# A nanobody against a PaaI family thioesterase

## The starting interface

The starting design was a 123-residue nanobody (VHH) modelled against the β-strands of a PaaI family thioesterase from Gammaproteobacteria.

Target sequence: MVFEQGKTGIGSTEKLFDMFFTHVGTHRDLGLTLQNIEGDIAKIHLPFQSKHADSIENGSLHTTAIATAIDSACGCAVMLHLGKPAAIATVNLRIDYMRKPEPGRGLVIEASCYQYAEDFIYVGAAAYQVNSKIMCCNAVGIFKSDTPGPVLGMEIT

Starting nanobody: EVQLVESGGGVVQPGRSLRLSCAASGFLFFIASMHWVRQAPGKGLEWIGNIRLGGITDYNPSLKSLVTISRDDSTNTLYLQMNSLRAEDTAIYYCAREKPQRPGSTEYKFDYWGKGTLVTVSS

This is the structural model for those sequences.
Amino acid sequence: MVFEQGKTGIGSTEKLFDMFFTHVGTHRDLGLTLQNIEGDIAKIHLPFQSKHADSIENGSLHTTAIATAIDSACGCAVMLHLGKPAAIATVNLRIDYMRKPEPGRGLVIEASCYQYAEDFIYVGAAAYQVNSKIMCCNAVGIFKSDTPGPVLGMEIT
Amino acid sequence: EVQLVESGGGVVQPGRSLRLSCAASGFLFFIASMHWVRQAPGKGLEWIGNIRLGGITDYNPSLKSLVTISRDDSTNTLYLQMNSLRAEDTAIYYCAREKPQRPGSTEYKFDYWGKGTLVTVSS
Repeated sequence: MVFEQGKTGIGSTEKLFDMFFTHVGTHRDLGLTLQNIEGDIAKIHLPFQSKHADSIENGSLHTTAIATAIDSACGCAVMLHLGKPAAIATVNLRIDYMRKPEPGRGLVIEASCYQYAEDFIYVGAAAYQVNSKIMCCNAVGIFKSDTPGPVLGMEIT
Repeated sequence: EVQLVESGGGVVQPGRSLRLSCAASGFLFFIASMHWVRQAPGKGLEWIGNIRLGGITDYNPSLKSLVTISRDDSTNTLYLQMNSLRAEDTAIYYCAREKPQRPGSTEYKFDYWGKGTLVTVSS
């Protein structure tokens, strides 16, 4: 599947996202990994970890972990659209938590750009339980691609 | 893989109504701008309308009073309701996904199409 004008090499795009997930400490703590790229969709795996659960026993992924994973997946979708690493800032992100994930279940976040206006990029995302078509969350957000600051997204300062 | 599958076509009498469906898979349906396009025998493509994120619709002005586009994001399904059907509405009806556009573009471009469903309006 091509990205607007032509497909970047599959290895280079996946390598870019792997670097993104290893470079940012928050992404490592959540265990975020690129599961797949299908067309213009970035698919990001958020594994279940008990430290991110909403309770000690039979807990589900906490909304804070989900929100962070969604923001990261949207950033990946923006970089997929741009075809390169870029300084990206979240302008806004609205998340609808429609259904709680089953206890102990990881999520796959699918994110894709759907509109562009100058340097504003409109991104949507949905979080599904692993191996499920049931959407737990959906999100829409606006990201800005020409911001000053470090390349590869989030800066923890 | 992106798939768009239309259904609901068939033979229908003039003056009747018909609802077409388009089942979508392989992409984030709820954020996509989705379109209906038709092609009558021996004619070019005619744009019917679209529906965008949030349920916002635009229609071909010549068809606006006769059609309604809707979507069900929980089932990834696009719909076309057609009312007061006429013989001239006989066509193959396609659903199509809009390709995201760069700033300054004024035309719709489509990156995926369904196979179409035939509607025949005849007595």

Residues are numbered sequentially along each chain, not by an antibody scheme. In CDR1, Leu28 lay against target Glu110, Ala111 and Ala125, Phe30 against target Ala125 and Asn138, and Ile31 against target Ser112, Tyr114 and Gly124. Leu53 of CDR2 met target Tyr114 and Val140. In CDR3, Arg97 formed a salt bridge with target Asp40, Pro100 rested on target Tyr116, and Pro103 on target Tyr116 and Ala117.

All structures and binding effects here were computed, and would need experiments to confirm them. Each mutant was made from the running best, initially the starting design, and compared with it.

## CDR1 and its CDR3 neighbours

When I31N+Y112F was introduced, predicted binding was greatly weakened. No reliable placement of the nanobody emerged, and the pair was dropped. Binder Tyr112 had made no lasting contact, so the likelier cause was a polar amide replacing Ile31 against target Tyr114 and Gly124, though neither mutation was tested alone.

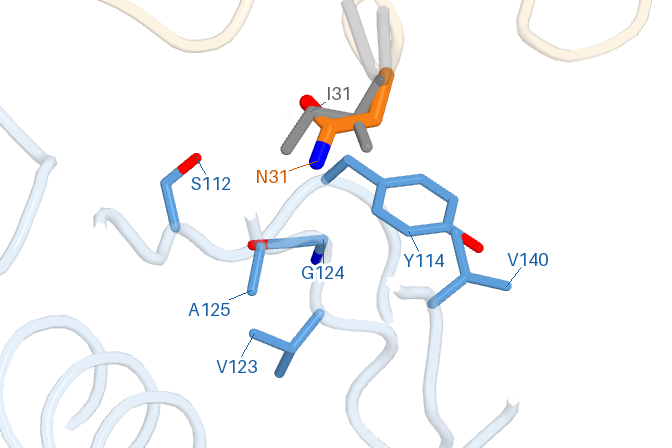
I31N is shown near target Ser112, Tyr114 and Gly124, with the old side chain gray, the new one orange and target residues blue. The close-ups each come from a single predicted structure, whose polar contacts are dashed; only those that persist from model to model count as bonds in the text.

In terms of predicted binding, F27Y was neither a gain nor a loss, and it was not kept. Either ring only grazed target Ile41, suggesting that the added hydroxyl was too peripheral to matter.

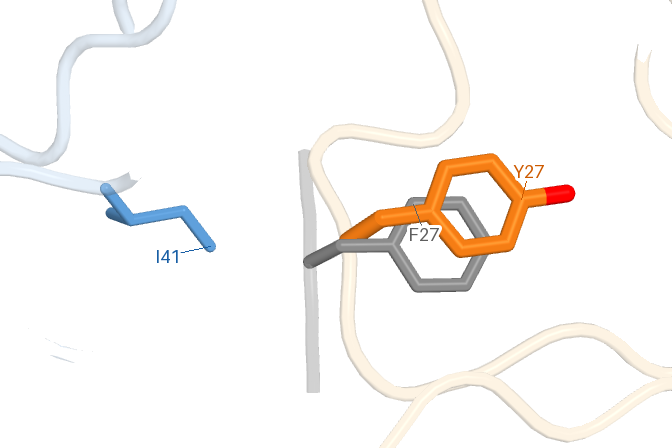
F27Y is shown beside target Ile41.

Computationally, the binder carrying S33A+P100V bound more favorably and became the running best. Where Pro100 had rested on target Tyr116, Val100 lay against target Tyr114 and Gln115, and binder Arg102 picked up contact with target Tyr116. Binder position 33 had no stable contact before or after. Valine's branched side chain may have fitted the strand better, but an indirect contribution from Ala33 could not be excluded.

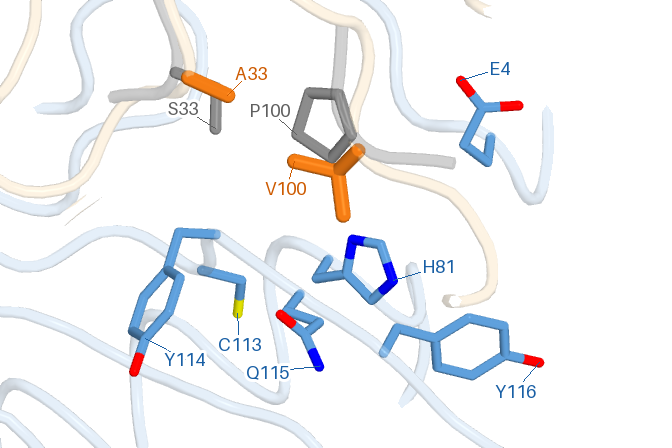
P100V and S33A are shown with target His81, Tyr114, Gln115 and Tyr116.

## CDR1 and CDR2 around target Tyr114 and Ala125

With L53S, predicted affinity fell sharply, and the mutant was discarded. Binder Leu53 had leaned on the ring of target Tyr114, whereas the serine mutant found no dependable binding position. A small polar side chain probably could not replace that hydrophobic cover.

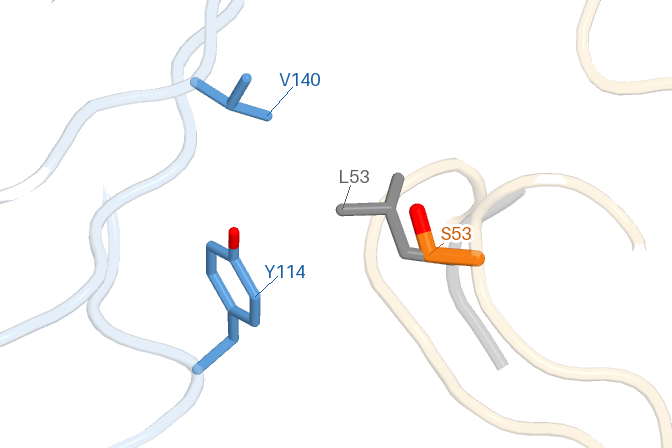
L53S is shown with target Tyr114 and Val140.

Next to the running best, the I31E mutant was predicted to bind far worse, so Ile31 stayed. Its contacts with target Ser112, Tyr114 and Gly124 gave way to an uncertain complex. This single mutation showed that the position mattered in itself, plausibly because burying a carboxylate without a compensating charge is costly.

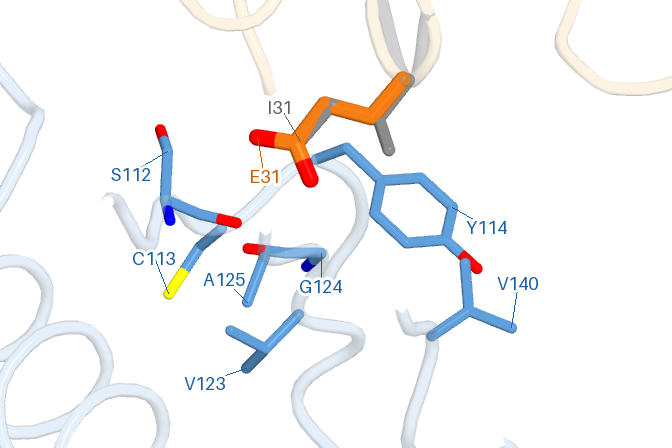
I31E, laid onto the earlier design's pose, is shown near target Ser112, Tyr114 and Gly124.

Mutant I31Y+R97Y was classed as strongly affinity-lowering in the predictions and set aside. It replaced both the isoleucine over target Gly124 and the arginine paired with target Asp40, and could not be placed with confidence. Crowding by the larger ring, loss of the charge pair, or both could have been responsible.

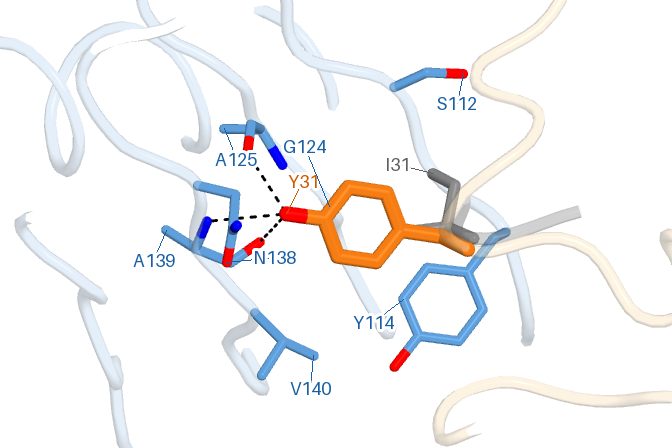
I31Y is shown with target Ser112, Tyr114, Gly124 and Val140.

When L28H+I31Y was introduced, modelled binding was much weakened, and the running best stood. Binder Leu28 had covered target Glu110, Ala111, Ser112 and Ala125, next to the patch under binder Ile31. With rings at both positions, no trustworthy arrangement was found. Rigid aromatics may have fitted this surface less well than aliphatic side chains, although their separate effects were unknown.

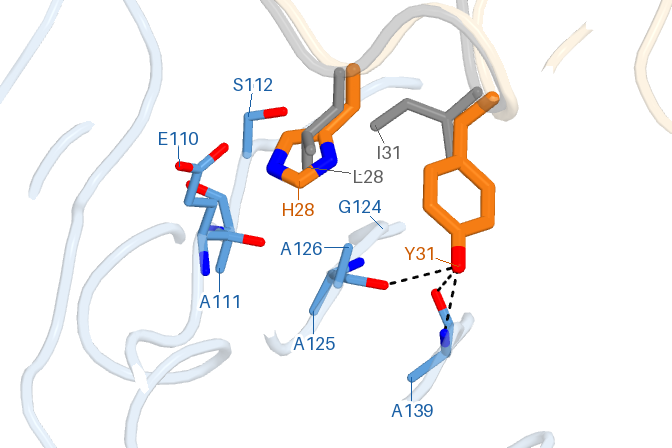
L28H and I31Y are shown with target Glu110, Ala111, Ser112, Gly124 and Ala125.

In terms of predicted binding, L28Y+R102V was a large step backward and was not retained. Leu28 had lain over target Ala111 and Ala125, and Arg102 against target Tyr116; the mutant had no well-defined binding mode. Tyrosine may have been too bulky for the leucine's place, but shortening Arg102 could also have contributed.

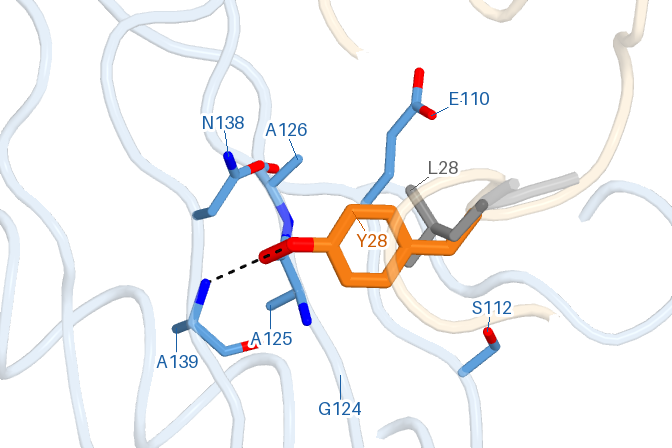
L28Y is shown with target Glu110, Ser112, Ala125 and Asn138.

## CDR3 along target Tyr116

Computationally, the binder carrying V100Y bound less favorably, and valine was kept. Val100 had touched target Tyr114 and Gln115, while Tyr100 met target Gln115 and Tyr116 and hydrogen-bonded to the latter's backbone. Binder Leu53 gained target Val140, but binder Arg102 lost target Tyr116. The new interactions apparently did not repay those given up.

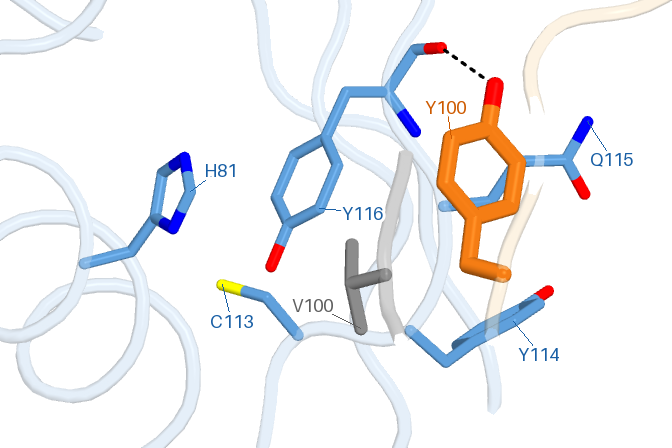
V100Y is shown with target Tyr114, Gln115 and Tyr116.

With R102Y+P103N, predicted affinity held steady, and the pair was not adopted. Tyr102 lay on target Tyr116 as arginine had. Asn103 kept proline's contact with target Ala117 and traded packing on target Tyr116 for a backbone-to-backbone hydrogen bond with it. Any benefit from that bond may have been offset by the side-chain changes.

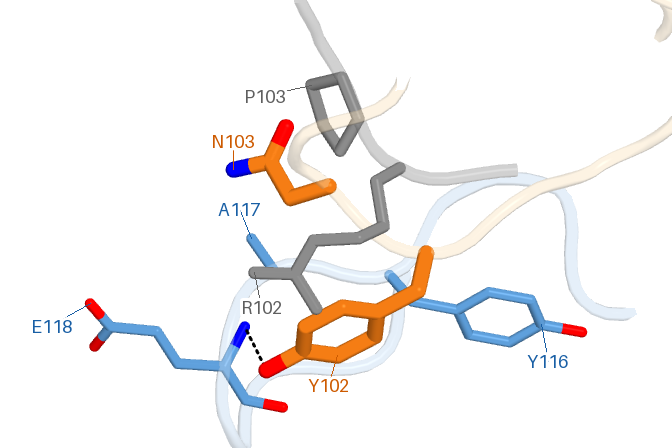
P103N and R102Y are shown with target Tyr116, Ala117 and Glu118, with the old binder laid onto the new pose.

Next to the running best, the P103V mutant was predicted to bind far better, and it took over as the running best. Pro103 had rested on target Tyr116 and Ala117. Val103 lay against target Gln115 and Ala117 and formed a main-chain hydrogen bond with target Tyr116. Unlike proline, valine has a backbone NH to donate, and it favors an extended conformation. Since asparagine had also bonded there without a net gain, albeit alongside R102Y, valine's shape and nonpolar packing probably mattered too.

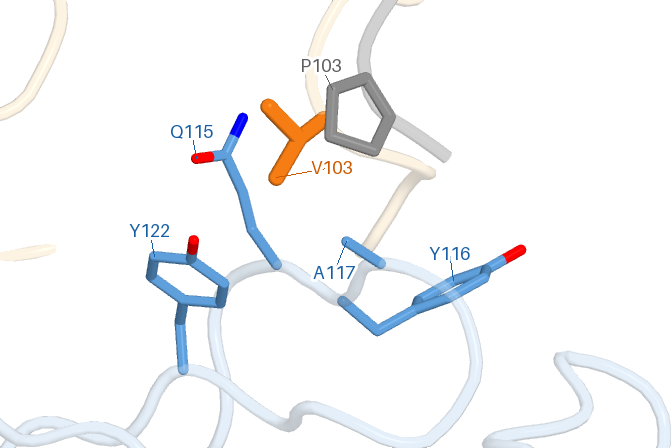
P103V is shown with target Gln115, Tyr116, Ala117 and Tyr122.

Mutant V100A+R102A was computed to be affinity-lowering and was dropped. Val100 by then spanned target Tyr114 and Tyr116, but alanine reached only the former. Ala102 still touched target Tyr116, yet lacked the salt bridge that Arg102 now made with target Glu118. Either loss could have accounted for the decline.

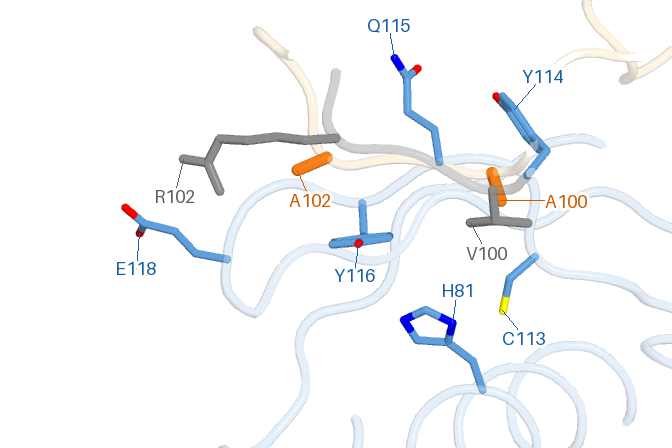
V100A and R102A are shown with target Tyr114, Tyr116 and Glu118.

## Across the CDR1 and CDR3 loops

When L28K was introduced, predicted binding was severely weakened, so leucine remained. Its contacts with target Glu110, Ala111 and Ala125 were replaced by no credible docked arrangement. Although the nearby glutamate might have seemed a partner for lysine, the site appeared to reward nonpolar packing instead.

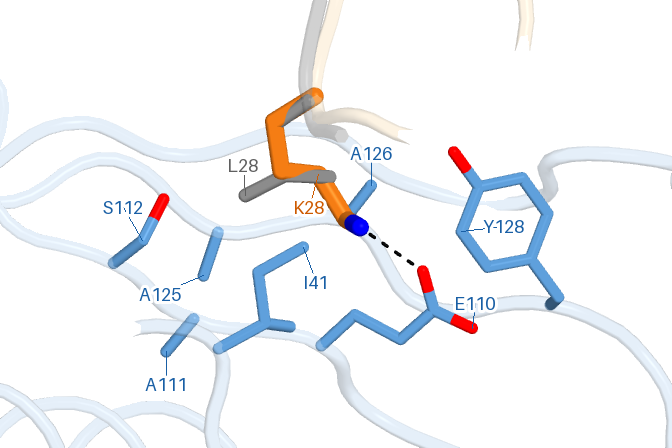
L28K is shown with target Glu110, Ala111, Ala125 and Tyr128.

In terms of predicted binding, E98Q+S105D was an improvement, and it became the running best. Neither CDR3 position touched the target consistently before or after, so the contacts did not explain the gain, and neither mutation could be credited alone.

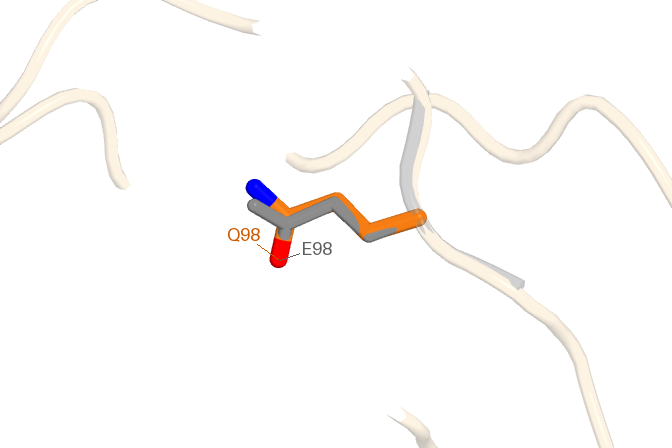
E98Q is shown with no target residue close enough to be drawn.

Computationally, the binder carrying F30Y bound less well and was not carried forward. Phe30 had packed against target Ala125 and Asn138. Tyr30 kept the asparagine contact and hydrogen-bonded to the backbone of target Ala125 and Ala139. Those bonds may not have covered the cost of stripping water from the hydroxyl and losing the packing on target Ala125.

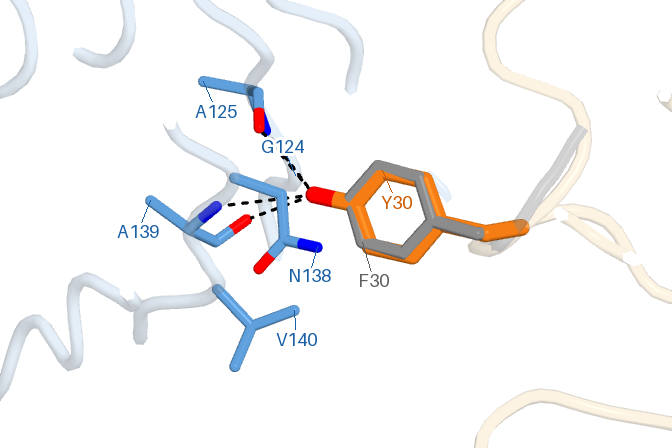
F30Y is shown with target Ala125, Asn138 and Ala139.

With Q101V, predicted affinity fell steeply, and glutamine was retained. Both residues made a backbone hydrogen bond with target Tyr116, leaving the loss unexplained by the contacts. An effect of β-branching on the loop's shape was one possibility.

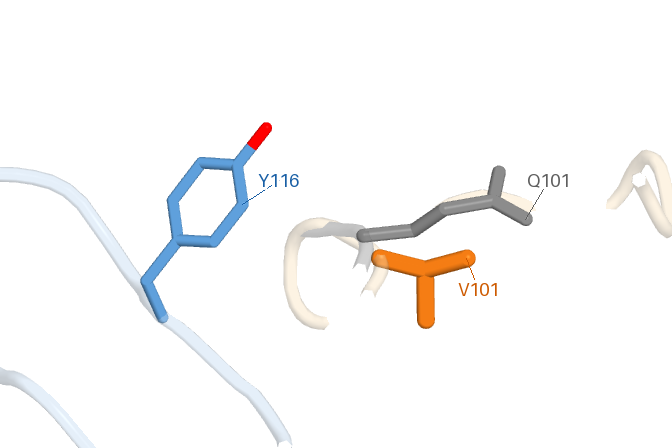
Q101V is shown beside target Tyr116.

Next to the running best, the V103W mutant bound far worse in the model and was discarded. Tryptophan preserved the backbone bond to target Tyr116 and the contact with target Gln115, but lost valine's contacts with target Ala117 and Tyr122. The indole was probably too large to settle there, another sign that the backbone bond alone was insufficient.

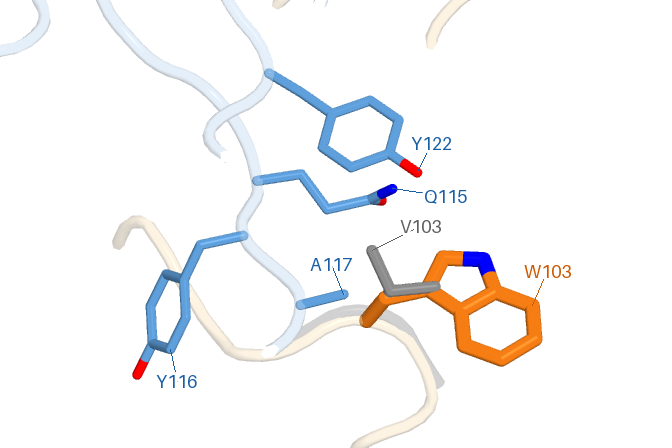
V103W is shown with target Gln115, Tyr116, Ala117 and Tyr122.

Mutant I31T+R97V was predicted to be strongly affinity-lowering and was not kept. Thr31 held target Tyr114 but lost target Ser112 and Gly124, and Val97 gave up the salt bridge to target Asp40, which binder Lys99 took over. Binder Leu28 exchanged target Glu110 and Ala111 for Gly124, binder Phe30 gained target Val140, and binder Val103 lost target Tyr122. This suggested a shift into a poorer fit, which either mutation might have caused.

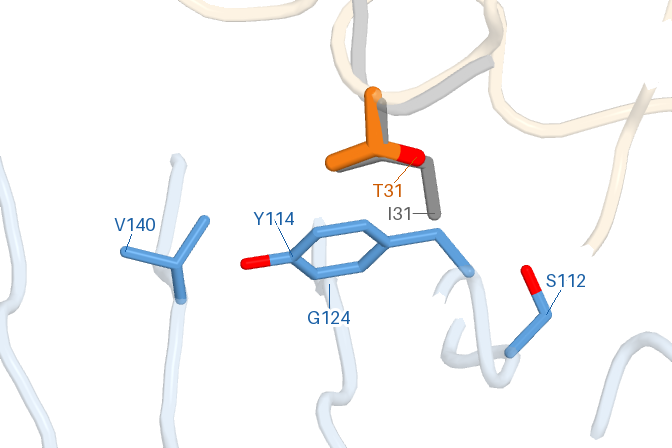
I31T is shown with target Ser112, Tyr114, Gly124 and Val140.

## The interface as a whole

The best design carried S33A+E98Q+P100V+P103V+S105D. It was predicted to bind far better than the starting design, with a confidently modelled interface.

Final nanobody: EVQLVESGGGVVQPGRSLRLSCAASGFLFFIAAMHWVRQAPGKGLEWIGNIRLGGITDYNPSLKSLVTISRDDSTNTLYLQMNSLRAEDTAIYYCARQKVQRVGDTEYKFDYWGKGTLVTVSS

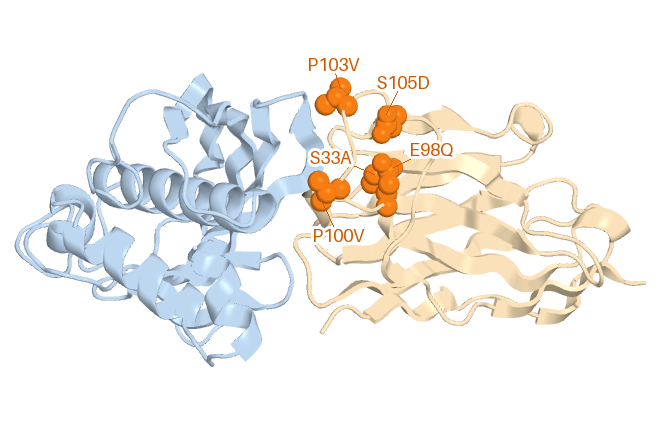
The final complex is shown with the target pale blue, the binder pale orange and the side chains that differ from the start as orange spheres.

The predictions favored a binder that covered the target's strands with nonpolar side chains: Leu28 over target Ala111 and Ala125, Phe30 by target Asn138, Ile31 over target Tyr114 and Gly124, and Leu53 against target Tyr114 and Val140. Single mutations argued against lysine at binder position 28, glutamate at 31, serine at 53 and an added hydroxyl at 30. Rings at 28 and 31, and loss of the Arg97 salt bridge to target Asp40, also fared badly, though only paired mutations tested them.

In CDR3, the predictions favored backbone hydrogen bonds from Gln101 and Val103 to target Tyr116, compact branched valines at 100 and 103, and glutamine over valine at 101. Arg102 reached target Glu118, although its individual worth was not isolated, and Ala33, Gln98 and Asp105 came along in improved mutants without steady contacts. The choices to avoid were proline at 103, large aromatics at 100 or 103, and extra side-chain hydrogen bonds gained at the expense of close nonpolar packing.